A binding site made of helices that mix greasy side chains with charged ones poses a double problem: a binder must cover the hydrophobic surface closely without stranding the polar groups around it. The site here belonged to FliS, a flagellar secretion chaperone from a Planctomycetota bacterium, and the binder was an 89-residue helical miniprotein. None of these binders was made or assayed, so every structure and binding effect is a prediction.

Target sequence: MSYTNVATNYRRNAILNASPEKLVILLYEGAIQKLERAKIQLGTPGQTHSPEVGENLGKAMAIIGELRASLDFEKGKDIAKQLDGLYEFCIDQIHHANVQRIPEALQPTIKVMKTLKEAWDEIVPA

Starting binder sequence: MKKYLDVIYYLVLLEKIFKVVVQLASDYNKYFSPRYVLRFLIVLYKAIEEAKEILKENDDEKNKDYKERLDKLEEEVEKEIDEVKEELD

Structure prediction before any mutation:
């Protein structure tokens, strides 16, 4: 049994047992990880045009899309609208980074995700 | 009581949203134009007013700290709106 299998099972169990707030944190961590990996690949000679960049950016977009789909506009009203607008900005910038293949184009998105994650970290104790 | 819990969660989110909008406007204005910034700030102001109305409906002493934080945040948002409007002129 490899350490990879144990880590994968641990993550699955954490997701299945997570409160809604903890699930949001896990999604943020996933999206940030994919964005940072893609940014490194874009800045590495020989990897800038690799399909792995597109895969990581696609996964980040999917996670942010899930965050958008989870928004409750009836309860959240204008704050849900704000988050949706920021998520839309993030998705637009990921698409542009994928087309431009420029690592700096991802930095605004990474900043948004990390700063919003700080709010969830304050709300949900570790 | 659920409305009070929602205000606590939203207060922290509102503060972080303001922080990131200001940082994007300052450090990444190529990607986050003044018109975009103004749009987010106006919606943010409306969200702060909604949170204040929720606190007003429930007069609990615990809410004094939250009200002060919302009032302070609102002042900062208003100042930023005025500054951004001047850039658009």
């Amino acid at each position: 049994m490899s350490y990879t299998n144990v880590a994968t099972n641990y993550r699955r169990n954490a997701i299945l047992n997570a409160s809604p707030e903890k699930l949001v944190i896990l999604l943020y961590e996933g999206a940030i990880q994919k964005l940072e990996r893609a940014k490194i690949q874009l800045g590495t000679p020989g990897q800038t045009h690799s399909p792995e960049v597109g895969e990581n950016l696609g996964k980040a977009m999917a996670i942010i899309g899930e965050l958008r789909a989870s928004l409750d506009f009836e309860k959240g009203k204008d704050i849900a609208k704000q988050l949706d607008g920021l998520y839309e900005f993030c998705i637009d910038q990921i698409h542009h980074a994928n087309v431009q293949r420029i690592p700096e184009a991802l930095q605004p998105t990474i900043k948004v995700m990390k700063t919003l994650k700080e709010a969830w970290d304050e709300i949900v104790p570790a | 009581m659920k409305k009070y819990l929602d205000v606590i969660y939203y207060l922290v989110l509102l503060e972080k949203i303001f922080k990131v909008v200001v940082q994007l406007a300052s450090d990444y204005n190529k990607y986050f134009s003044p018109r975009y910034v103004l749009r987010f700030l106006i919606v943010l102001y409306k969200a702060i007013e909604e949170a204040k109305e929720i606190l007003k409906e429930n007069d609990d002493e615990k809410n004094k700290d939250y009200k002060e934080r919302l009032d302070k945040l609102e002042e900062e948002v208003e100042k930023e709106i005025d500054e951004v409007k001047e850039e658009l002129d």

Each design added mutations to the template, the best binder up to that point, and was compared with it.

The first design carried K3G, at a loop lysine with no steady target contact. Binding was evaluated for this mutation, which was predicted neither to help nor to hurt, and the template stayed. Gly3 made no steady contact either, so the side chain probably contributed little.

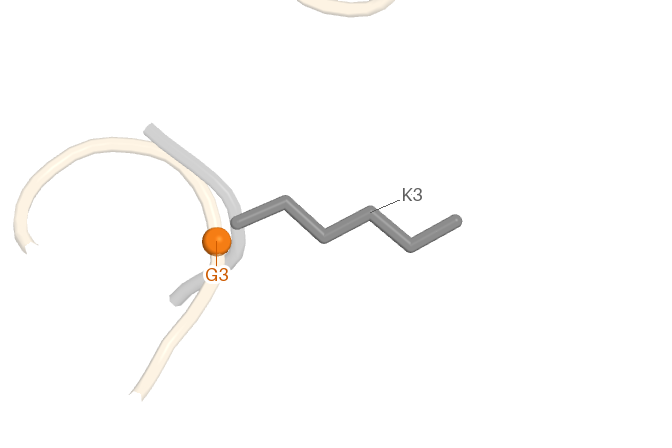
K3G, with no target residue near enough to draw; close-ups show old side chains in gray, new ones in orange and target residues in blue. In every panel, a dashed line is a polar contact in that particular model; the discussion ignores those that don't recur across predictions.

L14R, L44I and K46F came together. The binder's Leu14 had rested on target Ile79, while Leu44 and Lys46 only grazed target Gln82 and Asp78, respectively. The variant's predicted binding underperformed the template's. No reliable bound arrangement emerged. A charged arginine beside an isoleucine is a plausible cause, but it was not tried alone.

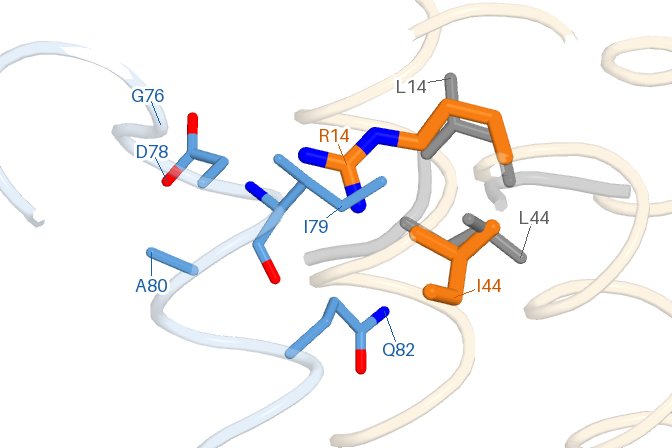
L14R and L44I, overlaid on the template's pose, near target Asp78, Ile79 and Gln82.

I17F altered a first-helix residue nestled among target Ile79, Gln82, Leu83 and Leu86. With this mutation, the binder was expected to bind less readily. It could not be placed confidently on the target, perhaps because a rigid ring did not fit the space that isoleucine filled.

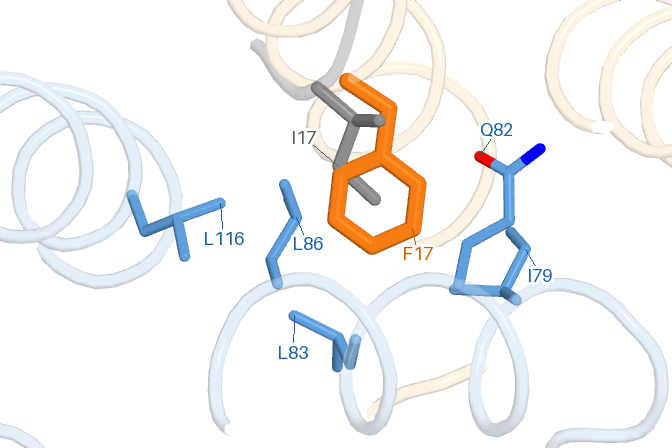
I17F amid target Ile79, Gln82, Leu83 and Leu86.

The next design combined S26D, Y36M and K46V. Ser26 had no steady partner, Tyr36 brushed target Phe89, and Lys46 brushed target Asp78. Together the mutations helped predicted binding, and this design became the template. Met36 now lay against Phe89, while the binder's Tyr31 lost that contact; Asp26 and Val46 engaged the target no more than their predecessors had. Flexible methionine may suit the aromatic surface, though the gain belonged to the set as a whole.

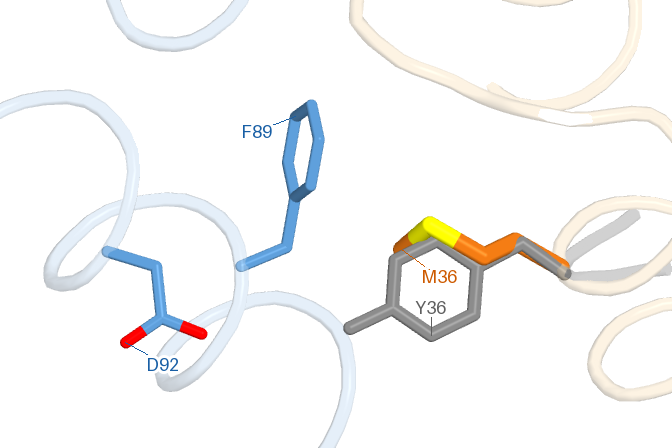
Y36M near target Phe89 and Asp92.

Y9W, V20A and R69K followed. Tyr9 had touched target Trp120 and Ile123, Val20 had sat against target Lys111, Val112 and Thr115, and Arg69, on the third helix, had formed a salt bridge with target Glu122. The variant's computed binding fell far below the template's. Its placement was uncertain, and added bulk at 9, a cavity at 20 or an altered salt bridge could each have contributed.

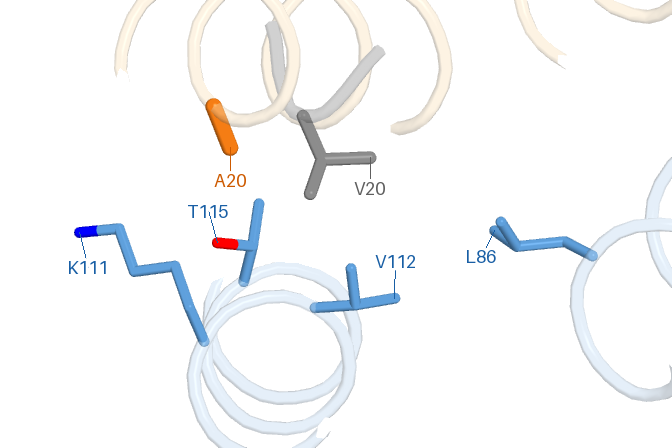
V20A near target Leu86, Lys111, Val112 and Thr115.

I17F was then tried on the current template, where Ile17 contacted target Ile79, Gln82 and Leu86. The binder was predicted to bind far less readily. Again no dependable complex resulted. The same direction on both backgrounds suggested that this hydrophobic patch selects for shape as well as greasiness.

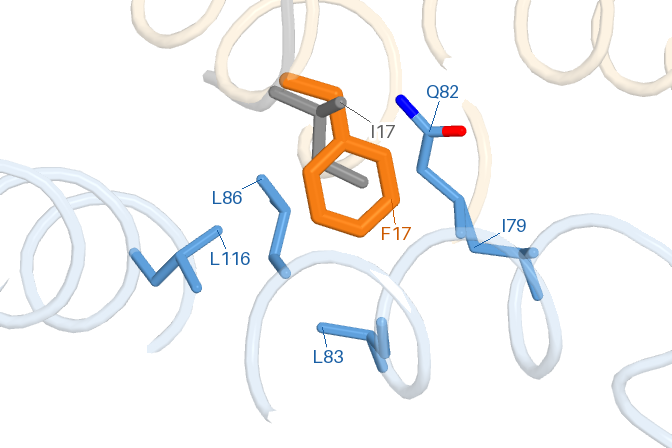
I17F near target Ile79, Gln82, Leu86 and Leu116.

Y28S replaced a loop tyrosine that lay across target Gln107, Pro108 and Lys111. When binding was modelled, the mutation hurt it severely. The binder had no well-defined position on the target. Aromatic rings stack well on proline and on the carbon stems of long polar side chains, and serine was presumably too small to do so.

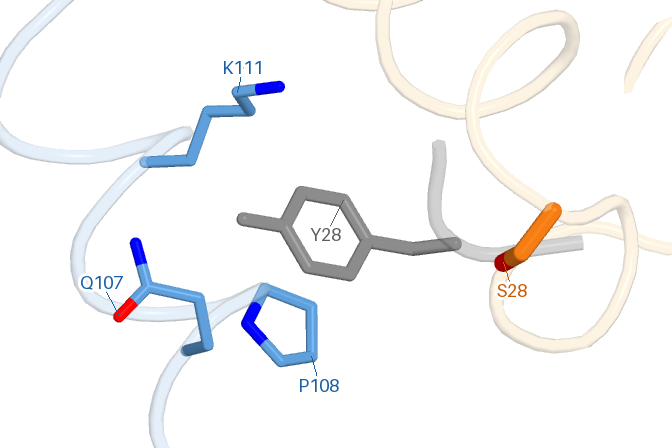
Y28S near target Gln107, Pro108 and Lys111.

Another design joined I17A, F32H and L44F. Ile17 had occupied the patch around target Ile79 and Leu86, Phe32 had met target Phe89, and Leu44 had skimmed target Gln82. This variant greatly underperformed the template in predicted binding. No trustworthy pose was found. Alanine may have left the patch unfilled and histidine made the aromatic contact more polar, but the effects could not be separated.

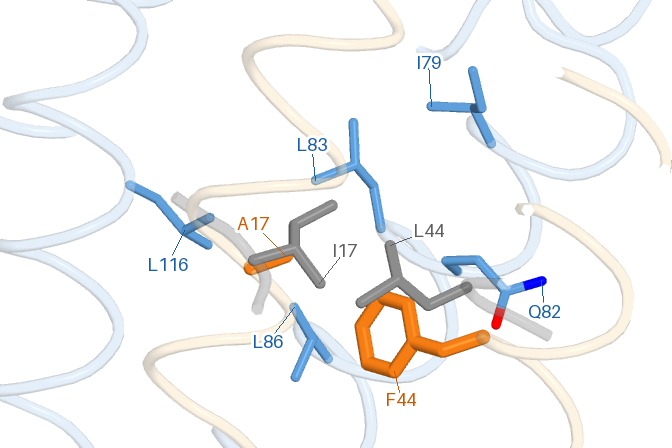
I17A and L44F near target Ile79, Gln82, Leu83 and Leu86.

L24F, V43D and L44M were introduced together. Leu24 had fitted among target Phe89, Pro108 and Val112, Val43 had leaned on target Gln82, and Leu44 had only just reached it. The binder was now expected to bind much less readily. Its bound position was unresolved. Crowding at 24 was one possibility, and the cost of partly burying a carboxylate at 43 was another.

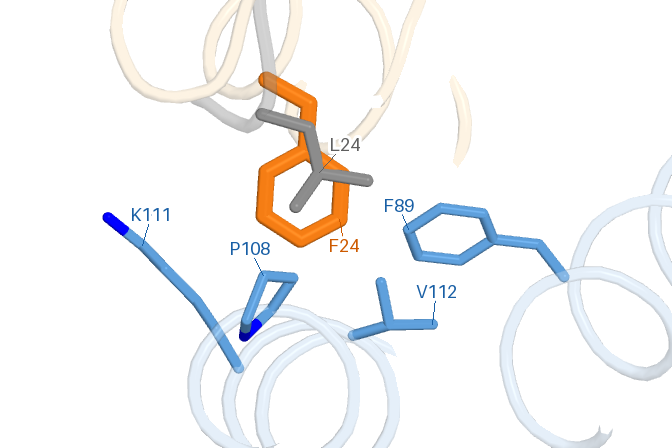
L24F near target Phe89, Pro108, Lys111 and Val112.

Y9L, F32Y and E50D changed residues facing target Trp120 and Ile123, Phe89, and the like-charged Asp78, respectively. Evaluated as a set, they hurt predicted binding. Leu9 and Tyr32 kept the old contacts, while Asp50 no longer packed against Asp78 but stayed near its charge. The binder's Leu13, Val20 and Tyr31 lost touch with target Trp120, Lys111 and Gln93, in that order, suggesting a widespread loosening with no single identifiable source.

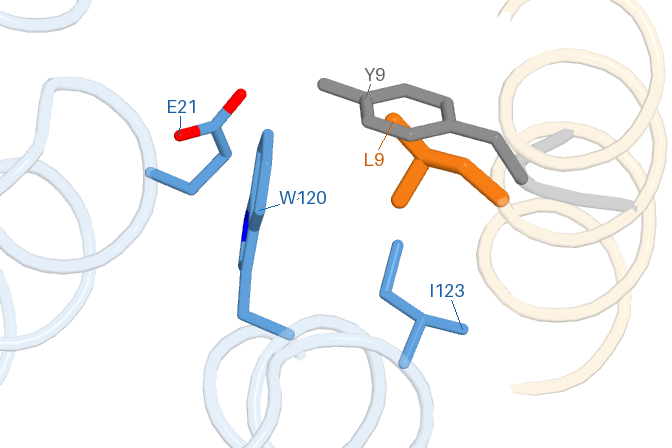
Y9L near target Glu21, Trp120 and Ile123.

Next came L13I, Q23Y and L44I. Leu13 had spanned target Ile79, Ala119 and Trp120; Gln23 had grazed target Lys111 and Thr115, and Leu44 target Gln82. The variant's modelled binding trailed the template's. Ile13 kept Trp120 but traded its other partners for Ile123, Tyr23 settled on Lys111, and Ile44 remained marginal. The binder's Val20 moved from Lys111 to target Leu86 and Leu116, and Tyr31 regained Phe89, but Lys19 lost Thr115 and its salt bridge to target Glu118. The new packing apparently did not repay those losses.

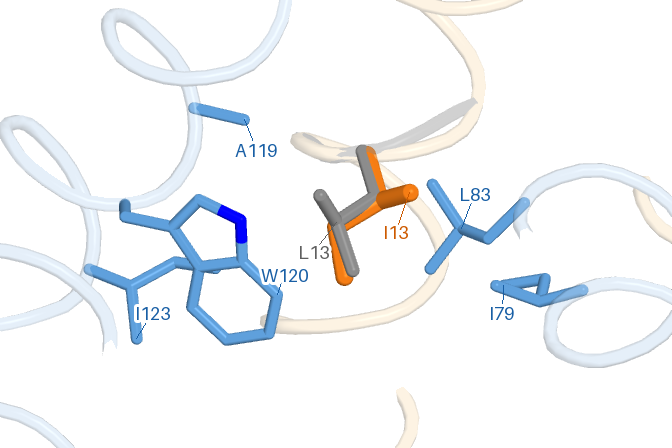
L13I near target Ile79, Ala119, Trp120 and Ile123.

Y28F removed just the hydroxyl from the ring covering target Gln107, Pro108 and Lys111. The resulting binder was predicted to bind less readily. Phe28 kept the same partners, so the contacts did not explain the decline. Taken with Y28S, it suggested that both the ring and its polar tip mattered.

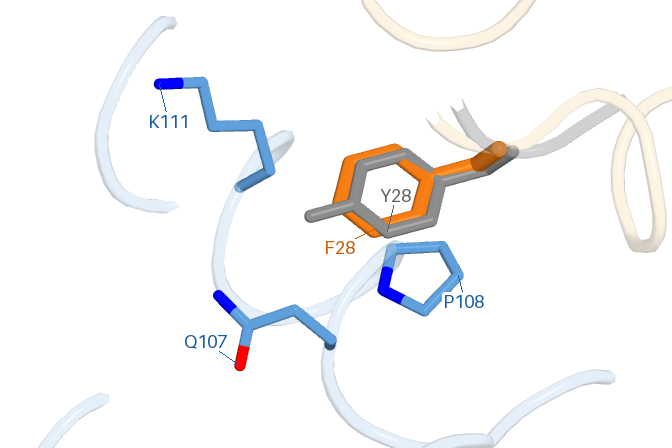
Y28F near target Gln107, Pro108 and Lys111.

M36W changed the second-helix methionine resting on target Phe89. Binding was computed for this mutation, which hurt it greatly. No convincing docked structure was obtained. The broad, rigid indole probably could not settle into a space that accommodated methionine and, earlier, a tyrosine that scarcely reached Phe89.

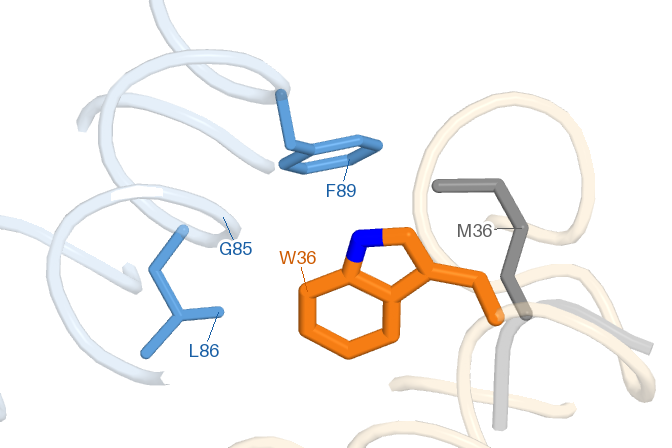
M36W, overlaid on the template's pose, near target Gly85, Leu86 and Phe89.

Y9G removed the side chain that touched target Trp120 and Ile123. The variant's predicted binding outperformed the template's, and it became the new template. Gly9 only skimmed Ile123, so added contact was not the explanation. Leaving this spot empty may have let neighboring residues settle better, which would be consistent with the poorer showing of the mixed designs carrying tryptophan or leucine here.

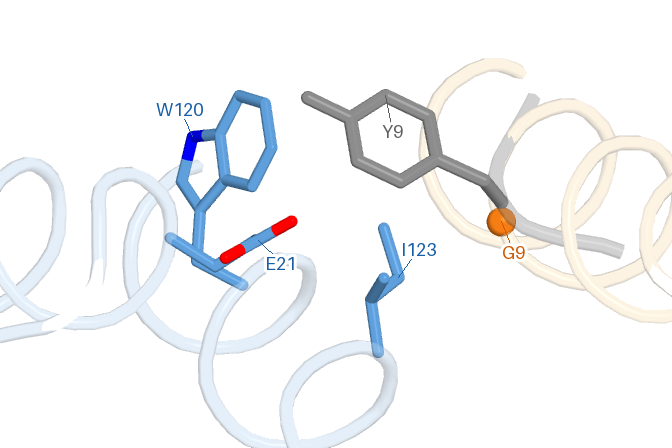
Y9G near target Glu21, Trp120 and Ile123.

K19F, L24V and Y28F were then combined. Lys19 had lain on target Thr115 and paired with Glu118, Leu24 had contacted target Phe89, Pro108 and Val112, and Tyr28 had covered target Gln107, Pro108 and Lys111. The binder was expected to bind less readily. Phe19 kept Thr115 but could form no salt bridge, Val24 reached only Lys111, and Phe28 held its contacts. The binder's Val20 and Tyr31 also let go of target Lys111 and Gln93. Lost charge pairing and thinner packing may have added to the cost seen for Y28F alone.

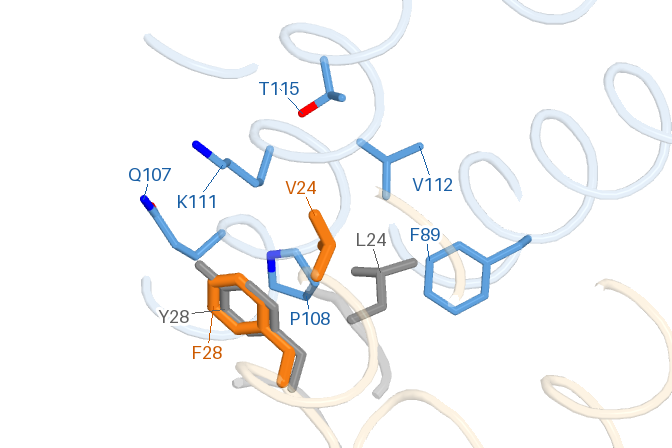
Y28F and L24V near target Phe89, Pro108, Lys111 and Val112.

F32L replaced the loop ring that met target Phe89. On evaluation, the mutation hurt predicted binding. Leu32 still touched Phe89, but the binder's Met36 no longer did, and Tyr10 lost a hydrogen bond to the backbone of target Gly76. Phenylalanine may have organized this hydrophobic cluster in a way that the smaller leucine could not.

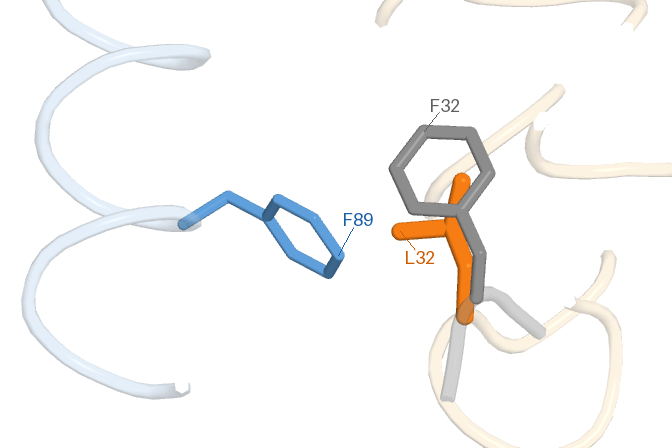
F32L beside target Phe89.

K2P changed an N-terminal loop residue that had no steady contact in the template. The variant's computed binding surpassed the template's, and the mutation was carried forward. Pro2 packed against target Trp120, although the binder's Tyr10 lost its hydrogen bond to target Gly76 and Lys16 its salt bridge to target Glu122. Proline stacks well on tryptophan and stiffens a loose chain, which may have outweighed those losses.

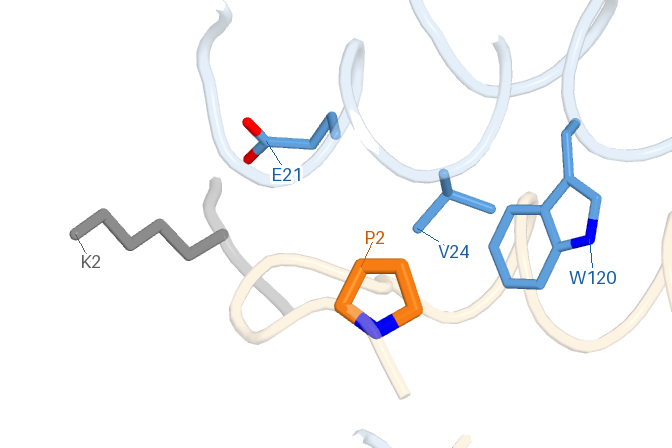
K2P, with the earlier binder overlaid on the new pose, near target Glu21, Val24 and Trp120.

M1N replaced a methionine that packed on target Leu83 and made a backbone-to-backbone hydrogen bond with target Ser70. The binder was predicted to bind less readily. Asn1 still hydrogen-bonded to the Ser70 backbone but gave up Leu83. The binder's Pro2 gained target Leu71 and Gly76, and Tyr4 gained target Pro20, while Tyr28 lost target Lys111. A short polar side chain seemed a poor substitute for a hydrophobic anchor.

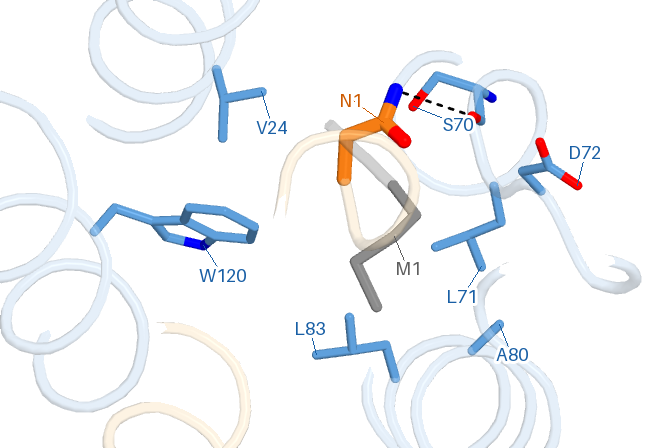
M1N near target Ser70, Leu71, Leu83 and Trp120.

The best design overall carried K2P, Y9G, S26D, Y36M and K46V. Its predicted binding was far better than that of the starting binder, and its interface was modelled with confidence.

Final binder sequence: MPKYLDVIGYLVLLEKIFKVVVQLADDYNKYFSPRMVLRFLIVLYVAIEEAKEILKENDDEKNKDYKERLDKLEEEVEKEIDEVKEELD

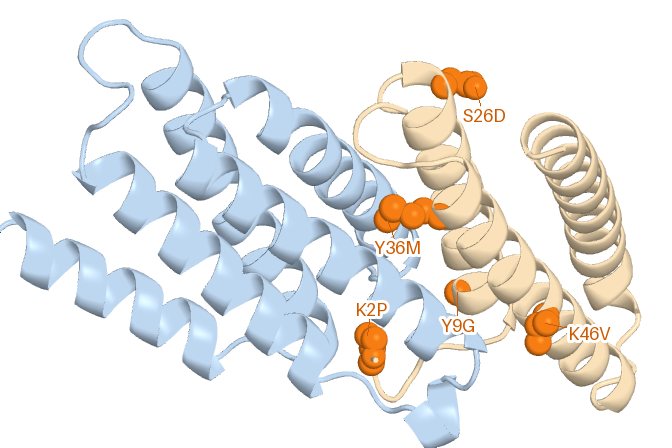
The final complex, with the target in pale blue, the binder in pale orange and side chains that differ from the start as orange spheres.

For this target, the predictions favored a stripe of well-sized aliphatic side chains on the binder's first helix: Leu13, Leu14, Ile17, Val20 and Leu24, covering the target from Ile79 and Trp120 through Leu86 to Val112. Of these, only Ile17 was changed in isolation. They also favored Tyr28, hydroxyl included, over target Pro108, and Phe32 with flexible Met36 against target Phe89. At the N-terminus, they preferred hydrophobic Met1 on target Leu83, Pro2 on target Trp120, and glycine at position 9. The binder's Lys16 and Lys19 paired with target Glu118, and designs that lost the Lys19 bridge fared worse, though always with other changes present.

The predictions disfavored phenylalanine at binder position 17, tryptophan at 36, leucine at 32, serine or phenylalanine at 28, and asparagine at 1. More tentatively, they argued against putting a charge at the packed positions 14 and 43. Throughout, a side chain's fit appeared to matter more than its sheer size.